# Nanobody design against an Actinomycetes helix-turn-helix transcriptional regulator

The target was a helix-turn-helix transcriptional regulator from Actinomycetes bacterium.

Target sequence: MVQYSTTVDRAFAALADPTRRAVLERLGSGSATISELAEPFGMSLTGMKKHIRLLEEARLVTTEKVGRVRRCMLAPYAFKGISTWLQRLDRFAHVVEQTKGDR

Starting nanobody, numbered sequentially along the chain: QVQLQESGGGLVQAGGSLRLSCAASRSISGVLKNNWYRQPPGMQRELVATIGIFGSTKYADSVKGRFTISRDRARNTVYLQMNSLKPEDTGVYYCNAVVYNDDTGATYQYWGQGTQVTVSS

Here is the predicted structure of the unmutated complex.
């Protein structure tokens, strides 16, 4: 049995922050160090580490130590539910627009 | 087996507008971002606009304020609204989808075949 509700709740809580959403979009283009992730936001390494920890706890990001540096990457299976949910919301909004527009 | 098909290109006078569409042949699960690229005559292909999974947008400096990327997930379609067109915007426009496959953990890209945009002075 999958602990679906707890995992999904943690994912949405982690995604409530625009910085964490931007980090996830960046990691879609490949792995990055915490320094590389922090620089575009003008953020301290400590601040970015906190965001990465929250994303890791939500199982949206994994990290791997390569030498002295920790690299961040998208976790496997992280977006399956979220992508489906976003698709459904767009479909609902589209139906509402169509019923308004041409009656 | 997913195919992307651009449409909406053509010949337009400077100052005019065009709306490009990029339709996917079927729903694509796991799209991380959608891009529009263009290839001007005799030049390398360049990124024009990006829309991320959460709706964030980015634009090349040369098109900011004139071009708008948008997406309709229900119709499997991405758009590029191009206003105040200049001769420098002439080129072949390609749509692109960057997809994360949850089952394999791999990232894949899908490309359209391109649509010609020609802006006359």
């Amino acid at each position: 049995m999958v602990q679906y509700s707890t995992t999904v709740d943690r994912a949405f809580a982690a995604l409530a922050d625009p910085t964490r959403r931007a980090v996830l979009e960046r990691l879609g283009s490949g792995s990055a160090t915490i320094s590389e992730l922090a620089e575009p936001f003008g953020m301290s390494l400590t601040g970015m580490k906190k965001h990465i920890r929250l994303l890791e706890e939500a199982r949206l990001v994994t990290t791997e130590k390569v030498g002295r540096v920790r690299r961040c990457m998208l976790a496997p299976y992280a977006f399956k539910g979220i992508s489906t949910w976003l698709q459904r919301l767009d479909r609902f909004a589209h139906v509402v627009e169509q019923t308004k527009g041409d009656r | 087996q997913v195919q992307l098909q651009e449409s909406g290109g053509g010949l337009v006078q400077a100052g005019g507008s065009l709306r490009l569409s990029c339709a996917a042949s079927r729903s694509i699960s796991g799209v991380l971002k959608n891009n529009w690229y263009r290839q001007p005559p005799g030049m390398q292909r360049e990124l024009v606009a990006t829309i991320g999974i959460f709706g964030s947008t980015k634009y090349a400096d040369s098109v900011k304020g004139r071009f708008t990327i948008s997406r309709d997930r229900a119709r499997n379609t991405v758009y590029l609204q191009m206003n105040s067109l200049k001769p420098e915007d002439t080129g072949v426009y390609y749509c692109n989808a960057v997809v994360y496959n949850d089952d394999t953990g791999a990232t894949y890209q899908y490309w359209g075949q391109g649509t010609q945009v020609t802006v006359s002075s």

All structures and binding outcomes here were computed by a predictive model rather than measured.

## CDR1 and CDR3 around target F79

Within the binder, G30T+Y100F increased predicted affinity and became the working design. In CDR1, G30 had only grazed target S83, whereas threonine hydrogen-bonded to it and rested against target F79. In CDR3, F100 gave up the tyrosine's hydrogen bond to the target A75 backbone but stayed against target L74 and F79. Binder D102 and D103 also gained contacts with the target loop, including a salt bridge from D103 to K80. Either substitution could have driven the gain.

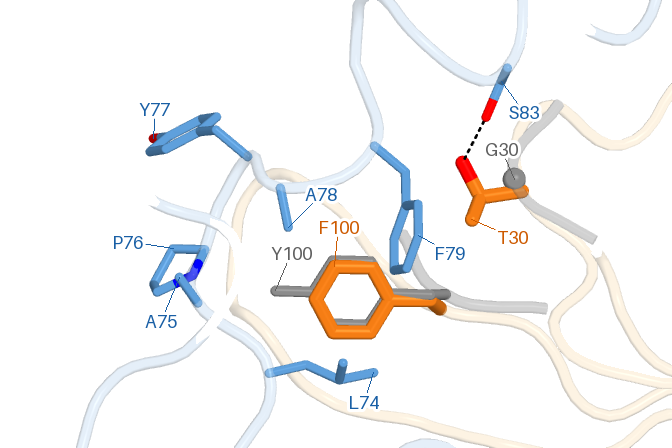
G30T and Y100F near target L74, A75, F79 and S83, with old side chains gray, new ones orange and target residues blue. Here and below, any dashes link polar atoms that lie close in one sampled model; the text counts only contacts that most of the models share.

## CDR2 and the target helix bearing E25

F54Q+D102M was likely, relative to the working design, very detrimental to binding, and the model could not place the binder reliably. In CDR2, F54 had nestled against target L15, R21, L24 and E25, while D102 in CDR3 had hydrogen-bonded to the backbone of the target's Y77–F79 loop. The pair removed both an aromatic ring and a hydrogen-bonding carboxylate, so the cause was ambiguous.

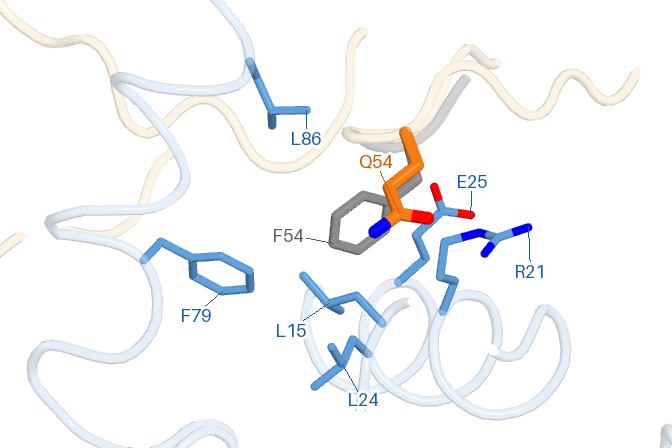
F54Q overlaid on the working design's pose, near target L15, R21, L24 and E25.

The model estimated that F54K alone greatly diminished binding, again leaving the binder's position uncertain. Losing this phenylalanine was therefore enough by itself. A flexible, charged lysine probably could not replace a flat ring against the target's leucines, even with target E25 nearby.

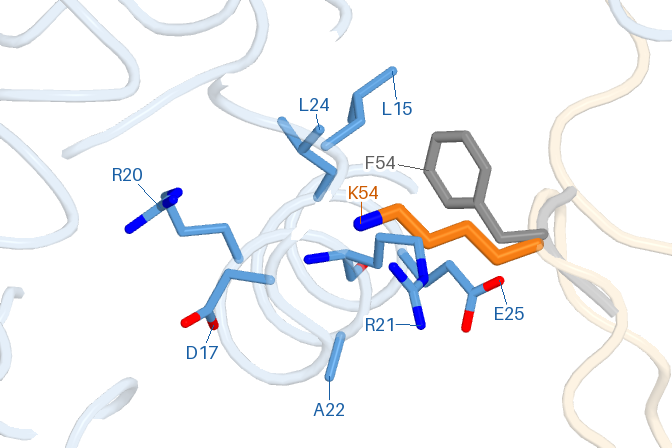
F54K overlaid on the working design's pose, near target L15, R21, L24 and E25.

With I53N+F54D, binding was expected to decrease, and no dependable binding mode emerged. Binder I53 had lain against target E25, F79 and L86, extending the nonpolar patch formed by F54. Making both residues polar presumably left little to cover that surface.

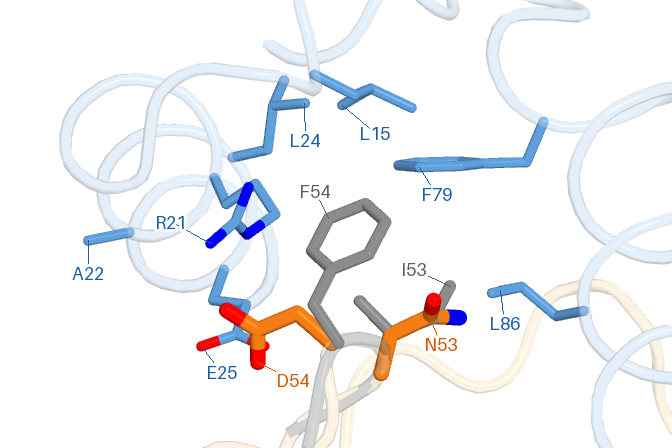
I53N and F54D overlaid on the working design's pose, near target L15, R21, E25, F79 and L86.

I53Y+D103F sharply decreased predicted affinity and left the docking unresolved. Tyrosine may have been too bulky for the space I53 occupied beside target F79 and L86. However, the CDR3 substitution also removed the carboxylate that paired with target K80, and the two effects could not be separated.

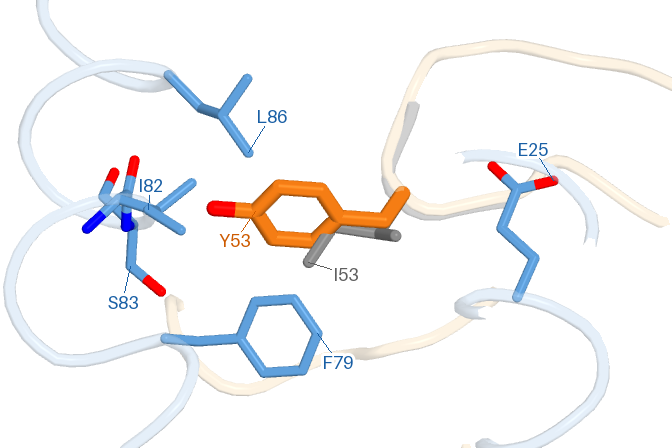
I53Y overlaid on the working design's pose, near target E25, F79 and L86.

S29I+S56G was likely detrimental to binding. Binder S29, in CDR1, had made a backbone hydrogen bond to target S83, but isoleucine kept no lasting contact. In CDR2, glycine lacked the hydroxyl with which S56 had bonded to target E25. Binder I53 also stopped resting against E25, and the salt bridge from binder D103 to target K80 disappeared, suggesting a wider loosening.

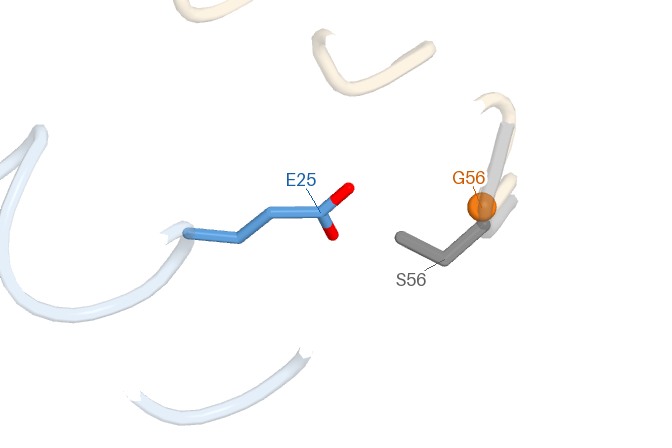
S56G beside target E25.

## The target's G28–S29 edge and Y77–K80 loop

The model estimated that K33R+D102E boosted binding, and both substitutions were carried forward. In CDR1, arginine kept the lysine's hydrogen bond to target S29 and added one to the target G28 backbone. In CDR3, glutamate retained the aspartate's contacts and extended its hydrogen bonding along the target backbone from Y77 to K80. Both preserved charge while lengthening the side chain, so better reach was a plausible explanation.

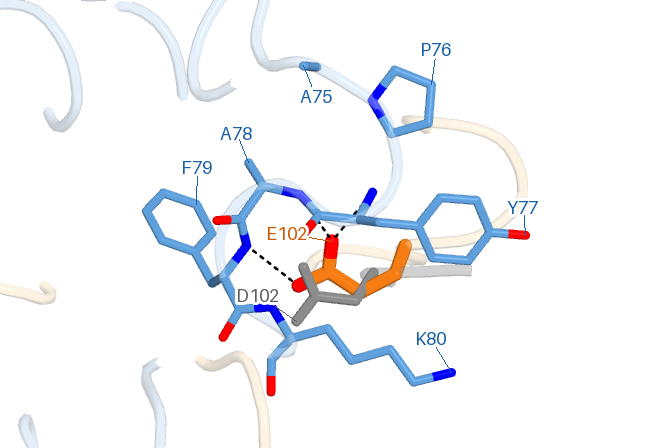
D102E beside the target loop from A75 to K80.

With D103V+Q109D, both in CDR3, binding was expected to increase, and this variant became the working design. D103 by then only brushed target Y77, whereas valine sat against it, a reasonable match of nonpolar side chain and aromatic ring. Neither residue at binder position 109 held a persistent target contact, so the contacts did not explain any part it played.

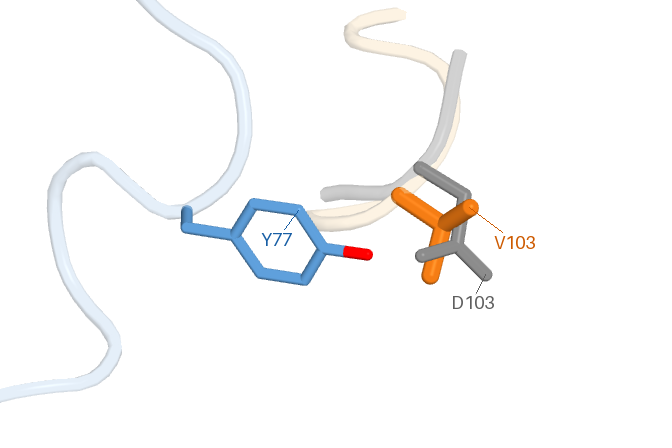
D103V beside target Y77.

T30G+R33Y, in CDR1, greatly decreased predicted affinity. Restoring glycine removed the threonine's contact with target F79. Y33 still hydrogen-bonded to target S29, but its bond to the target backbone went to E25 instead of G28, and the arginine's snug contact with S29 was lost. A new contact between binder F100 and target A75 evidently did not compensate.

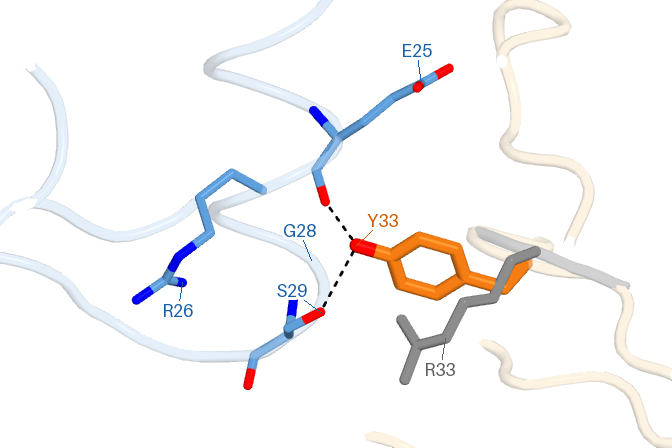
R33Y near target E25, G28 and S29.

L32F+S56D was likely very detrimental to binding, with no trustworthy placement of the binder. L32, in CDR1, had fitted among target G28, L74 and F79, where a ring may have been too large. Aspartate at binder position 56 would also have put a negative charge beside target E25, the serine's hydrogen-bond partner. Either could have been responsible.

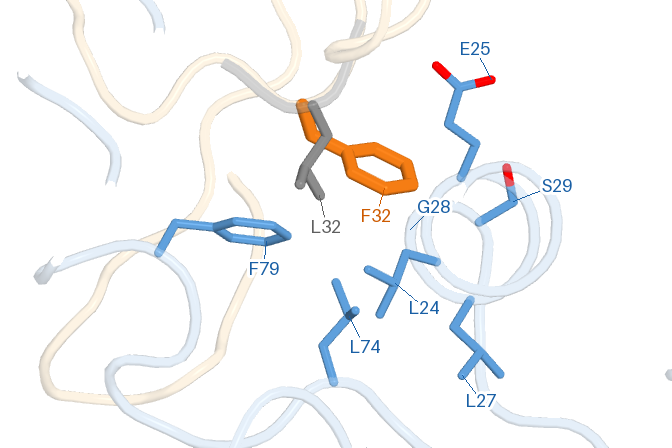
L32F overlaid on the working design's pose, near target G28, L74 and F79.

## The L15–L24 patch and the loop backbone

The model estimated that F54Y alone greatly diminished binding, and it found no convincing pose. Tyrosine kept the ring that had lain against target L15, R21, L24 and E25, adding only a hydroxyl. Together with the lysine result, this suggested a tight, nonpolar site with little tolerance for a polar tip.

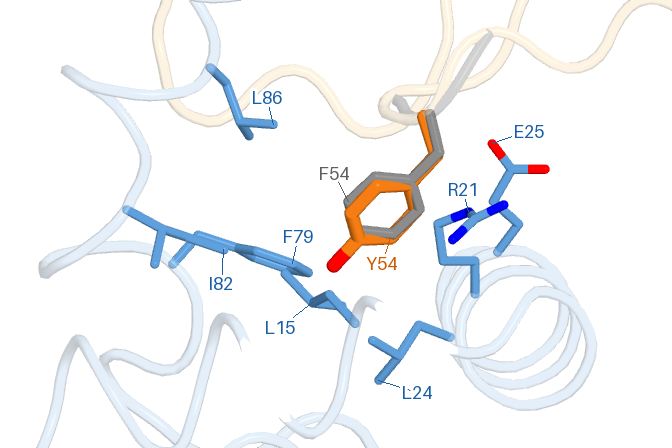
F54Y overlaid on the working design's pose, near target L15, R21, L24 and I82.

With I53W+E102I, binding was expected to fall steeply, and the binder's orientation became uncertain. Tryptophan, like tyrosine earlier, may have crowded the space beside target F79 and L86. Isoleucine at binder position 102 could not reproduce the glutamate's side-chain hydrogen bonds to the target loop.

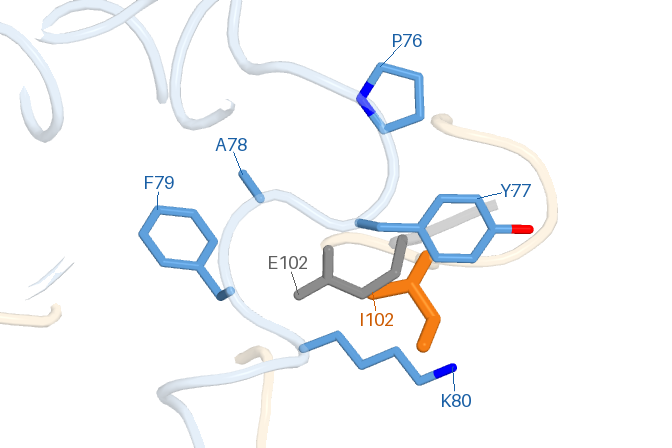
E102I overlaid on the working design's pose, near target Y77, A78, F79 and K80.

S27D+E102L greatly decreased predicted affinity and gave no reliable complex. Binder S27, in CDR1, had made only glancing contact with target Q87, whereas E102 had gripped the target's Y77–K80 backbone. The missing carboxylate was the likelier cause, although harm from the new charge at position 27 was not excluded.

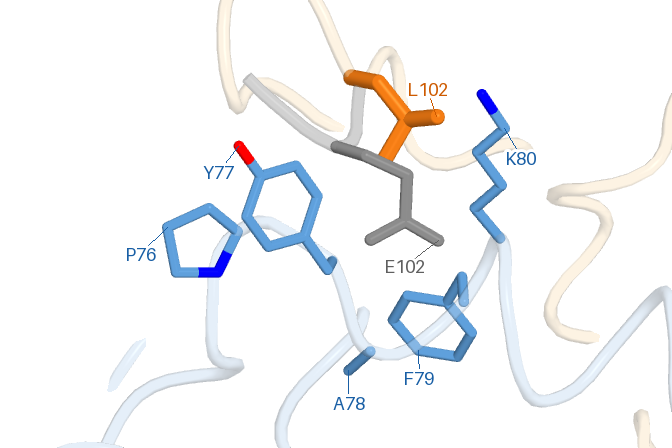
E102L beside target Y77, A78, F79 and K80.

## Around target E25 and along CDR3

G52A, in CDR2, was likely beneficial for binding and joined the working design. Glycine had scarcely reached target E25, while alanine's methyl group settled against it. Neighboring binder I53 lost both its side-chain contact and its backbone hydrogen bond with E25, so the gain seemed to reflect a better local fit rather than simply more contacts.

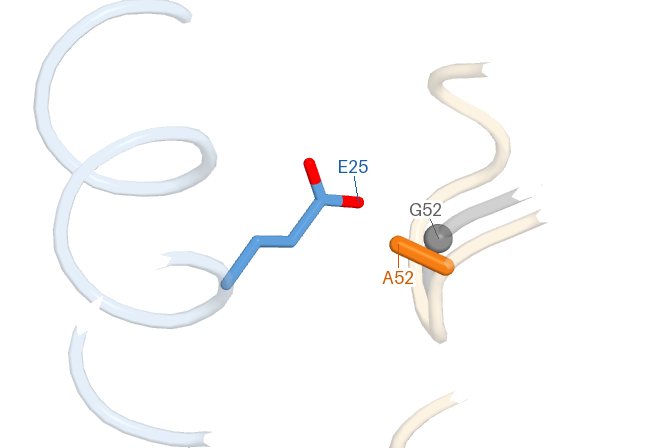
G52A beside target E25.

The model estimated that S29T+F54Y greatly diminished binding, with the pose again unsettled. Binder S29 had been only marginally in touch with target S83, while F54 now reached target F79 as well as its earlier partners. F54Y had already been very damaging alone, so this said little about threonine at position 29.

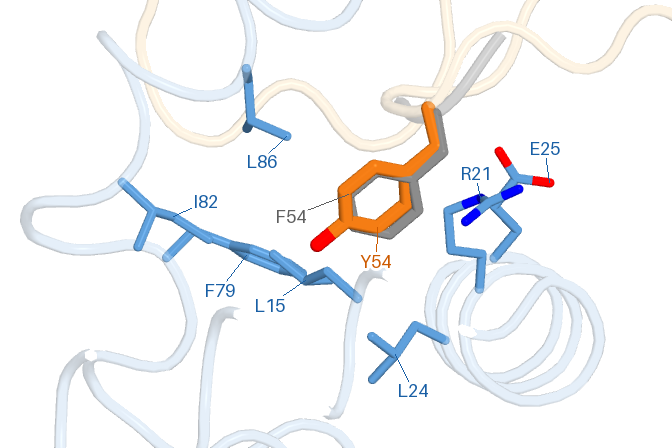
F54Y overlaid on the working design's pose, near target L15, R21, L24 and F79.

With S56A+E102M, binding was expected to decrease sharply. Alanine lost the serine's hydrogen bond to target E25. Methionine kept the backbone-to-backbone bond with target Y77 and still lay against Y77 and K80, but it lost contact with target F79 and all the glutamate's side-chain hydrogen bonds. Nonpolar contact apparently could not make up for the polar interactions removed at these two sites.

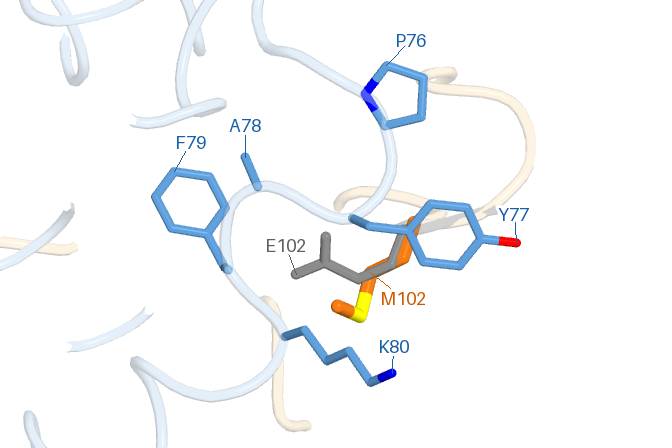
E102M beside target Y77, A78, F79 and K80.

T107G, in CDR3, left predicted affinity about the same and was not carried forward. Threonine had only skimmed target G28, and glycine made no sustained contact, consistent with a peripheral position. Binder F100 gained contact with target A78, while binder E102 lost its hydrogen bond to the target K80 backbone.

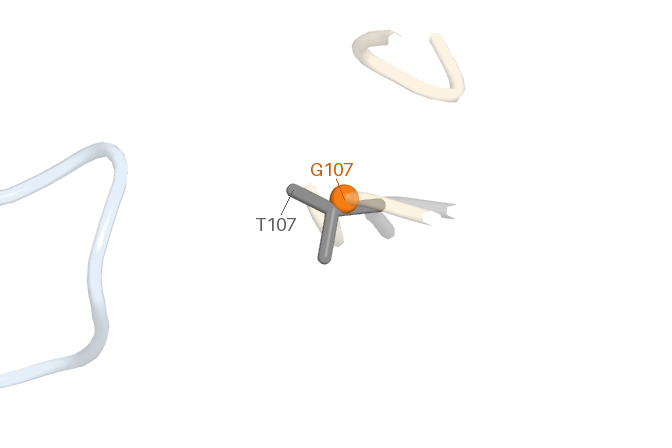
T107G, with the earlier binder overlaid on the variant's pose and no target residue close enough to be drawn.

## The resulting design and what the target favored

The best design carried G30T+K33R+G52A+Y100F+D102E+D103V+Q109D. It was predicted to bind far better than the starting nanobody, with a confidently modelled interface.

Its sequence was: QVQLQESGGGLVQAGGSLRLSCAASRSISTVLRNNWYRQPPGMQRELVATIAIFGSTKYADSVKGRFTISRDRARNTVYLQMNSLKPEDTGVYYCNAVVFNEVTGATYDYWGQGTQVTVSS

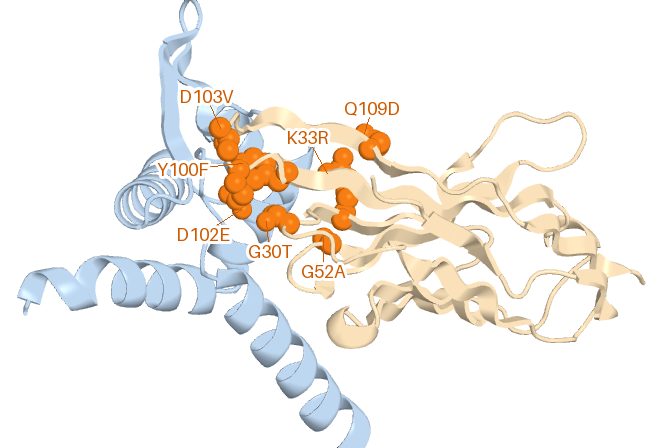
The whole final complex, with the target pale blue, the binder pale orange and side chains that differ from the start shown as orange spheres.

The predictions favored a closely fitted nonpolar center. Binder F54, against target L15, R21, L24, E25 and F79, was the clearest requirement, and A52 against target E25 was the only gain isolated to one substitution. Binder T30, L32, I53 and F100 surrounded target F79, and V103 covered target Y77.

Around that center, the predictions favored well-placed hydrogen bonds: an acidic residue at binder position 102 for the target's Y77–K80 backbone, the S56 hydroxyl for target E25, and R33 for target G28 and S29. Framework R73 formed a salt bridge with target D90 in both the starting and best designs, but was never varied.

The predictions argued most directly against replacing F54, even with tyrosine. They also disfavored aromatic residues at binder positions 32, 33 and 53, asparagine at 53, nonpolar residues at 102 and loss of the serine at 56, although all of that evidence came from paired substitutions.